# Mutating a nanobody against a Streptomyces DUF6296 protein

The target was a DUF6296 family protein from an unclassified Streptomyces, possibly a single domain of it: MPRRYELVFPGGLEGGQDTVEVTVTGRTGPGGHPIYEDATGIVQAEISDRSEVRVLATGAGQDPAHGVTARPLAS

The starting nanobody, numbered sequentially, was: EVQLAESGGGLVEPGGSLRLSCAASGRTSSINFMGWGRQAPGKQRELVATIDNDGKGRYVDSVKGRFTISRDNAKNTVYLQMNSLKPEDTAVYYCNAFYINEEGELALSWGQGTQVTVSS

This is the structural model for those sequences.
């Protein structure tokens, strides 16, 4: 499993990636996959070994985001 | 969609202070949280500070105790008070918002950026 991912969000601005870098935490999510966090800890995601993304903590209690993808980053 | 407009950047001596502002417009009722990222030359953009709708701020370790994020809900505006500035804080600072788009997806929007330069 990659140590870091780039989460790609659906965004409004052309020409730029709406992305957030996340790093493995060593914890496991409710779906049994590793949890990743951004440097502030506000963006939390569970990422499968097939790079499937479930955004966990957003402060608003929403269903898992289905427009977010993950790209592994070289260490 | 959410639009963001930053202001307050500039040139300041080490140890100085700046206050950045970011005004949100558009579908502002769909915003989950707002924050600030920064991008120094040759580096990736990194999140620096975030604030949720309850006003709770979170920070990366490198700015804790020096930067304070706050919000004015009536104006849909967030502020970043930057104290004890260091040359390594030099970067373009971008406001961001995480919001729920019309498709029900968590989306991310960034502003155009404001330059902060900390130099003698």
């Amino acid at each position: 499993m990659p140590r870091r991912y780039e989460l790609v969000f659906p965004g409004g601005l052309e020409g730029g990636q709406d992305t957030v870098e996340v790093t493995v935490t060593g914890r496991t999510g409710p779906g049994g996959h590793p949890i990743y966090e951004d440097a502030t800890g506000i963006v939390q995601a569970e990422i499968s070994d097939r790079s499937e993304v479930r955004v966990l903590a957003t402060g608003a209690g929403q269903d898992p985001a289905h427009g977010v993808t993950a790209r592994p980053l070289a260490s | 969609e959410v639009q963001l407009a930053e202001s307050g950047g500039g040139l300041v001596e080490p140890g100085g202070s700046l206050r950045l502002s970011c005004a949100a417009s558009g579908r502002t009722s769909s915003i989950n949280f707002m924050g600030w990222g920064r991008q120094a030359p040759g580096k990736q953009r990194e999140l620096v500070a975030t604030i949720d709708n309850d006003g709770k701020g979170r920070y990366v370790d490198s700015v804790k105790g020096r930067f304070t994020i706050s919000r004015d809900n009536a104006k849909n505006t967030v502020y970043l008070q930057m104290n004890s500035l260091k040359p390594e804080d030099t970067a373009v600072y971008y406001c961001n918002a995480f919001y729920i788009n019309e498709e029900g997806e968590l989306a991310l929007s960034w502003g155009q950026g404001t330059q902060v330069t900390v130099s003698s």

All structures and binding effects here are model predictions, and experiments might tell a different story.

Design 1. F98V+L108I changed two CDR3 residues of the starting nanobody, the first template. F98 lay against target F9, V20 and V43, while L108 met target F9, D18 and T19 and formed a backbone hydrogen bond with P10. The pair was predicted to weaken binding and was dropped. No reliable bound structure emerged. Shrinking one hydrophobic side chain and reshaping the other may have loosened the fit around F9.

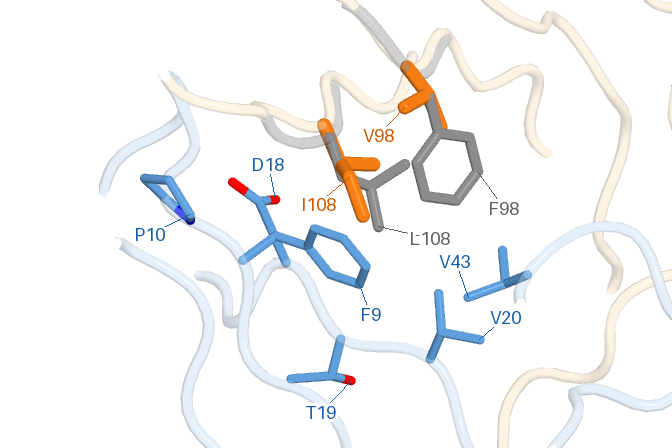
L108I+F98V overlaid on the template's pose near target F9, D18, V20 and V43, with old side chains gray, new ones orange and target residues blue. Only one of the repeated predictions is pictured each time, with dashes for its possible hydrogen bonds; the text counts only contacts that most of the models share.

Design 2. In T50L+G104L, the CDR2 threonine had touched target T40 and I42, and the CDR3 glycine had no lasting contact. Predicted affinity increased, making this the template. L50 rested on I42, a natural hydrophobic partner, while L104 only grazed target P64 and H66. Binder R45 and W110 also gained contacts with target D18, and binder R58 with T40. Either mutation could have been responsible.

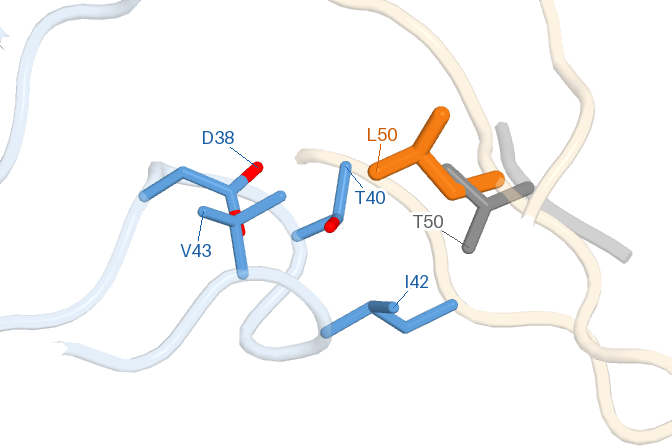
T50L beside target D38, T40, I42 and V43.

Design 3. Y59F removed the hydroxyl from a CDR2 tyrosine that brushed target A39 and T40. Predicted binding was essentially unchanged, so the template stayed. The phenylalanine was just as peripheral, suggesting that the hydroxyl contributed little.

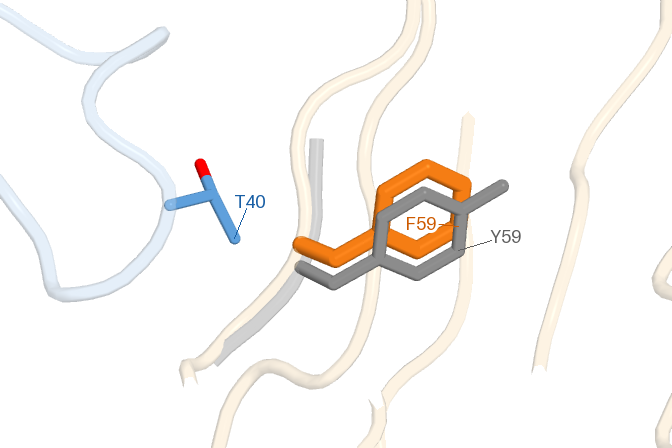
Y59F next to target T40.

Design 4. I100V shortened a CDR3 side chain that sat against target P64. It was expected to make little difference and was not kept. The valine had no consistent contact, and binder R45 and W110 let go of D18, though binder F33 gained target V43. The P64 contact was apparently dispensable.

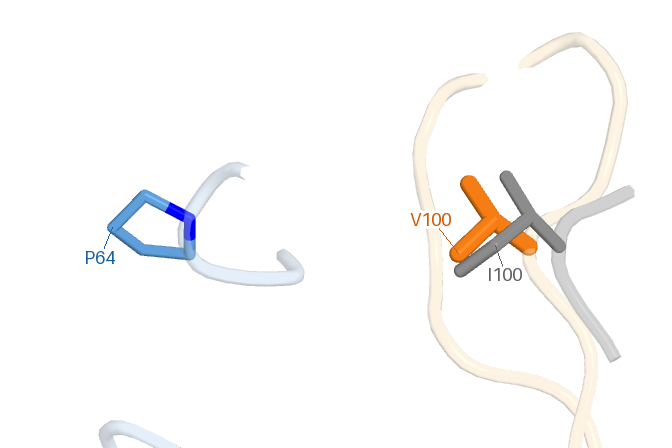
I100V near target P64.

Design 5. L108P replaced the leucine that touched target F9 and D18 and bonded to the backbone of P10. This was predicted to diminish binding sharply and was discarded. The complex could not be modelled with confidence. Proline lacks a backbone NH and restricts the chain's shape, so it probably disturbed the backbone pairing while also giving up leucine's reach.

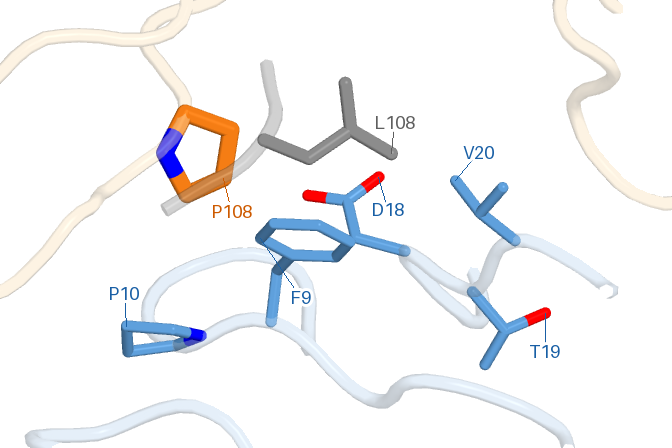
L108P with target F9, P10, D18, T19 and V20.

Design 6. N32T altered a CDR1 asparagine that hydrogen-bonded to the backbone of target T58. The mutation was predicted to boost binding and joined the template. Threonine packed against T58 instead, and neighboring binder F33 picked up V43 and T58, although the salt bridge from binder R45 to D18 disappeared. This spot seemed to favor packing over that hydrogen bond.

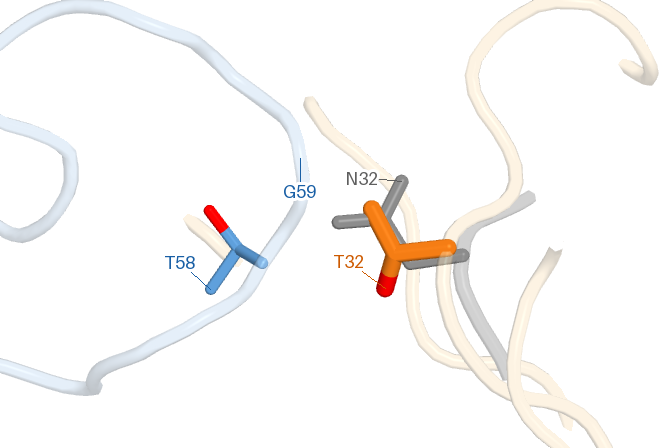
N32T beside target T58 and G59.

Design 7. L50I+L104R+L106I exchanged three leucines. L50 had contacted target I42, L104 had skimmed P64 and H66, and L106 in CDR3 had leaned on F9 and V55. Predicted affinity fell steeply, and the template was retained. With no dependable structure, the cause was unclear. The new charge at 104 or altered branching at either other position could have mattered.

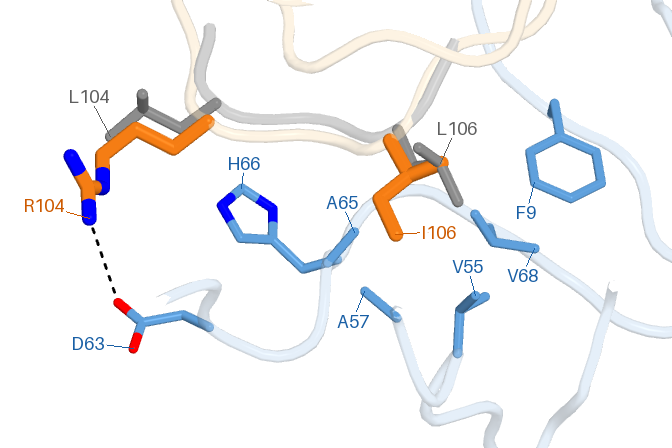
L106I and L104R among target F9, V55, A65, H66 and V68.

Design 8. T32F put an aromatic ring in place of the threonine resting on target T58. It was predicted to strengthen binding and was carried forward. F32 kept that contact, and binder L106 added packing with T58 and V68 and a backbone bond to H66. Binder F33 lost T58, and binder E103 lost its bond to H66. The larger ring may have helped CDR1 and CDR3 settle together against the target.

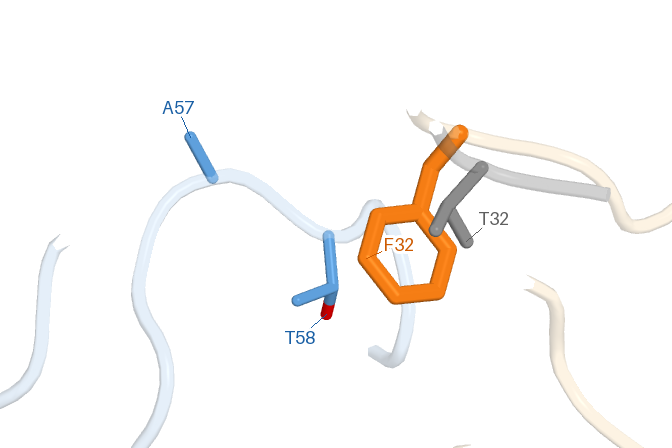
T32F against target A57 and T58.

Design 9. L50T+E105Y restored the original threonine where leucine met target I42, and replaced a CDR3 glutamate lying along target P10 and H66. The combination was expected to hurt badly and was set aside. No convincing binding mode was found. Less hydrophobic cover on I42 or crowding by the tyrosine were both plausible causes.

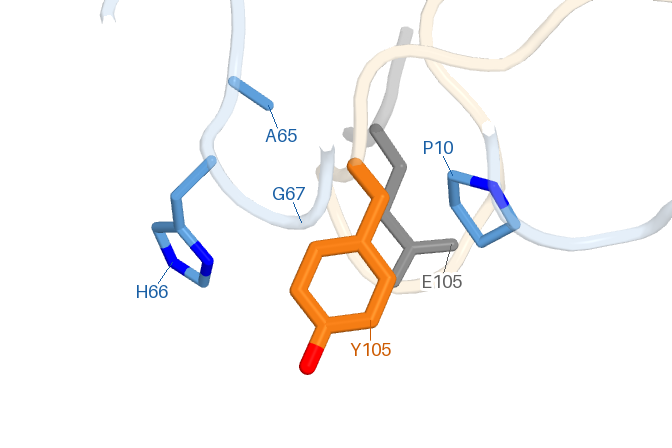
E105Y near target P10, A65, H66 and G67.

Design 10. L108H swapped histidine for the leucine touching target F9 and D18. Predicted affinity decreased greatly, so leucine stayed. Histidine held only F9, while binder I100 lost target A60 and binder L106 lost T58. A polar ring was probably a poor match for the hydrophobic surface around F9.

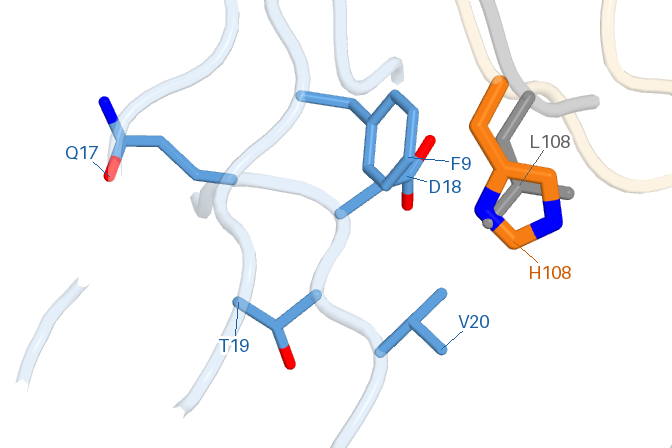
L108H with target F9, Q17, D18, T19 and V20.

Design 11. R58E+L106I+A107I reversed a CDR2 charge and changed two CDR3 residues. R58 had lain on target T40 and I42. L106 had touched F9, V55, T58, H66 and V68, and A107 had just reached F9. Together they were predicted to boost binding and became the template. E58 kept the same partners, while I106 packed with F9, V55, A65 and V68 and retained the backbone bond to H66. I107 reached P10, binder I100 gained A65, and binder E103 bonded to H66 again as E105 left it. Fuller hydrophobic packing was a plausible reason, though no mutation was tested alone. Evidently I106, also present in design 7, could be accommodated.

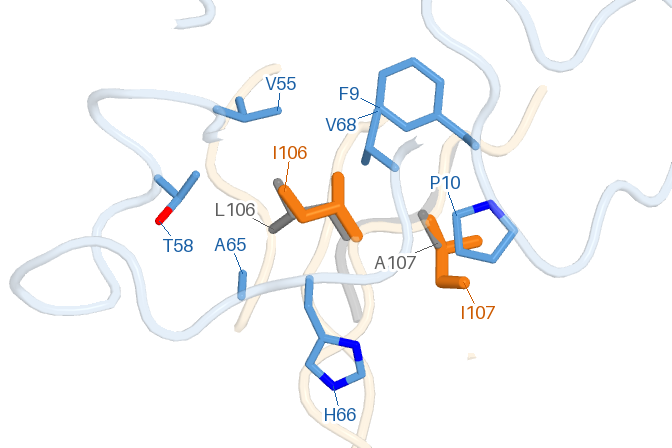
L106I and A107I among target F9, P10, V55, A65, H66 and V68.

Design 12. F32N+F98K+L104R replaced the ring on target T58, the ring on F9, V20 and V43, and a leucine whose backbone bonded to H66. The set was predicted to weaken binding severely and was not adopted. Its placement on the target was uncertain. Putting lysine into a hydrophobic patch was likely costly, but N32 also undid an earlier predicted gain, and R104 added another charge.

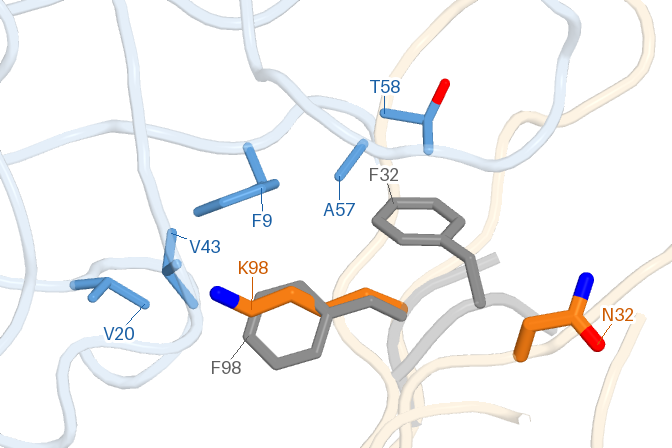
F98K+F32N overlaid on the template's pose near target F9, V20, V43 and T58.

Design 13. In F32L+E58R+E103Y, F32 had touched target T58, E58 had touched T40 and I42, and E103 in CDR3 had made a hydrogen bond to H66 involving the backbone. Predicted affinity dropped substantially, leaving the template in place. L32 and R58 kept their partners, but Y103 made no stable contact. Binder I100 lost A65, and I106 lost V68 and its H66 bond. CDR3 appeared to have loosened, though which mutation caused that was unclear.

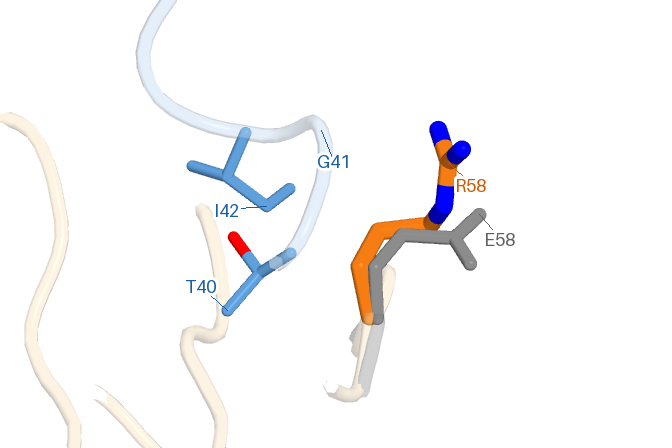
E58R beside target T40, G41 and I42.

Design 14. I106S put a small polar residue where isoleucine touched target F9, V55, A65 and V68 and paired with the backbone of H66. This was predicted to diminish binding heavily and was rejected. Serine retained only F9, and binder F32, I100 and E103 lost contacts too. A bulky hydrophobic residue here, whether leucine or isoleucine, seemed to anchor the surrounding interface.

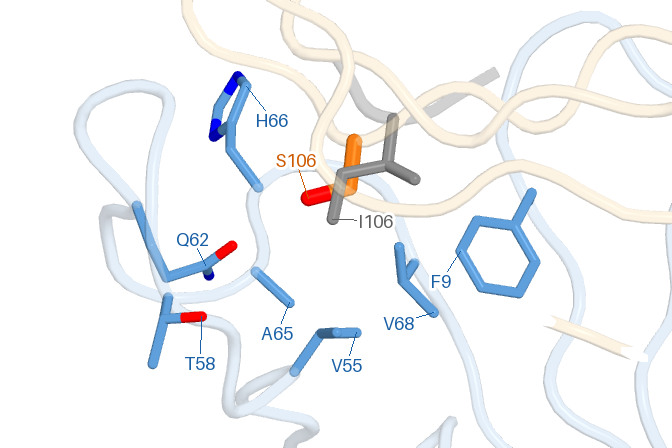
I106S among target F9, V55, A65, H66 and V68.

Design 15. F98Y+I100T+E105N changed CDR3 residues that contacted, respectively, target F9, V20 and V43; A65; and P10. The trio was expected to hurt binding and was not kept. Y98 preserved its partners, but T100 lost A65, and N105 only skimmed P10, H66 and G67. Thinner packing could explain this, as could a hydroxyl in the hydrophobic site at 98.

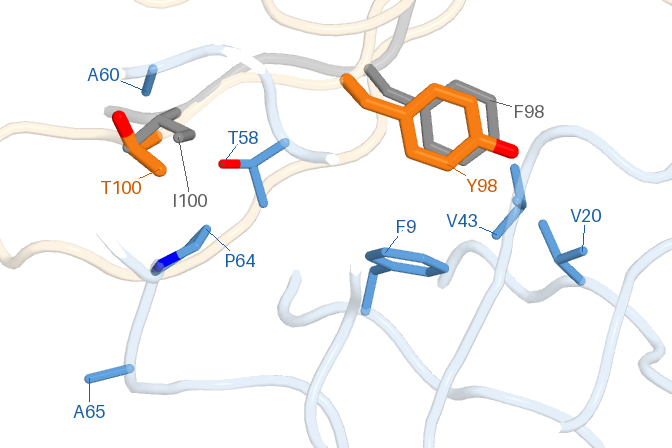
F98Y and I100T near target F9, V20, V43, P64 and A65.

Design 16. F33I+E102S+L108F altered the CDR1 ring on target I42 and V43, a CDR3 glutamate without regular contacts, and the leucine on F9 and D18. Predicted affinity increased, and all three were kept. I33 held the same partners, S102 stayed off the target, and F108 extended to V20, which binder L47 released. Binder F32 gained V55, and L50 gained T40. A large nonpolar ring may have suited position 108 where histidine had not, but its effect was not isolated.

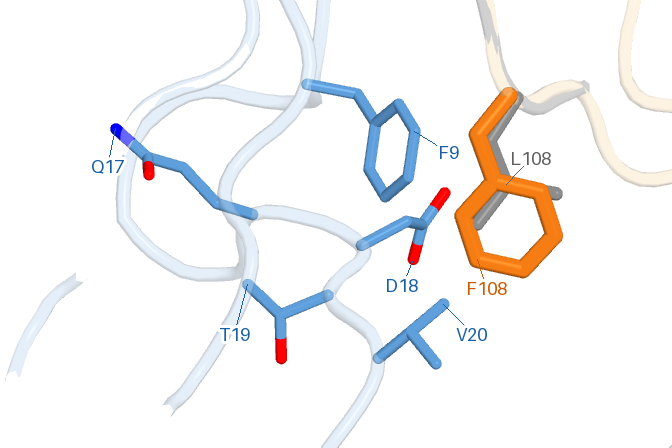
L108F with target F9, Q17, D18, T19 and V20.

Design 16 was the best overall, with a confidently modelled interface and far stronger predicted binding than the start. It carried N32F+F33I+T50L+R58E+E102S+G104L+L106I+A107I+L108F.

Its sequence was: EVQLAESGGGLVEPGGSLRLSCAASGRTSSIFIMGWGRQAPGKQRELVALIDNDGKGEYVDSVKGRFTISRDNAKNTVYLQMNSLKPEDTAVYYCNAFYINSELEIIFSWGQGTQVTVSS

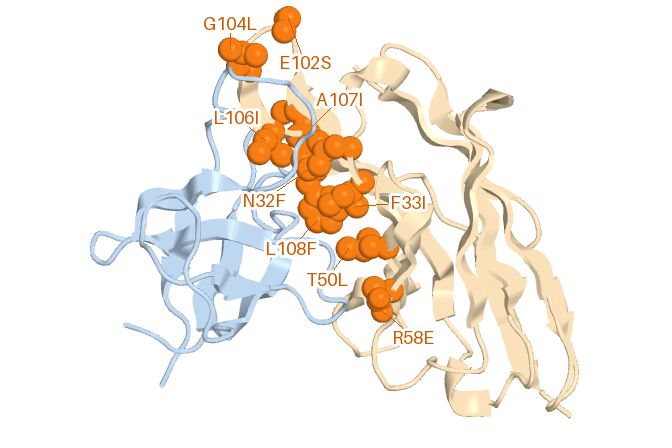
The final complex, with the target pale blue, the binder pale orange and mutated side chains as orange spheres.

The predictions favored a mostly hydrophobic grip, with binder F98, I106 and F108 surrounding target F9 and reaching V20, V43, V55 and V68. Single mutations gave the clearest evidence: a bulky nonpolar residue suited 106, leucine beat histidine and proline at 108, and phenylalanine beat smaller polar residues at 32, beside target T58. Combined mutations less directly supported phenylalanine at 98 and 108, isoleucine at 33 and leucine at 50 against target I42, and isoleucine at 107 against P10. Hydrogen bonds from the CDR3 backbone to target H66 and from binder W110 to D18 completed the final interface.

Conservative changes at binder positions 59 and 100 mattered little on their own. The predictions argued against serine at 106 and proline or histidine at 108, and more tentatively against replacing F98, putting arginine at 104 or introducing tyrosine at 103 or 105.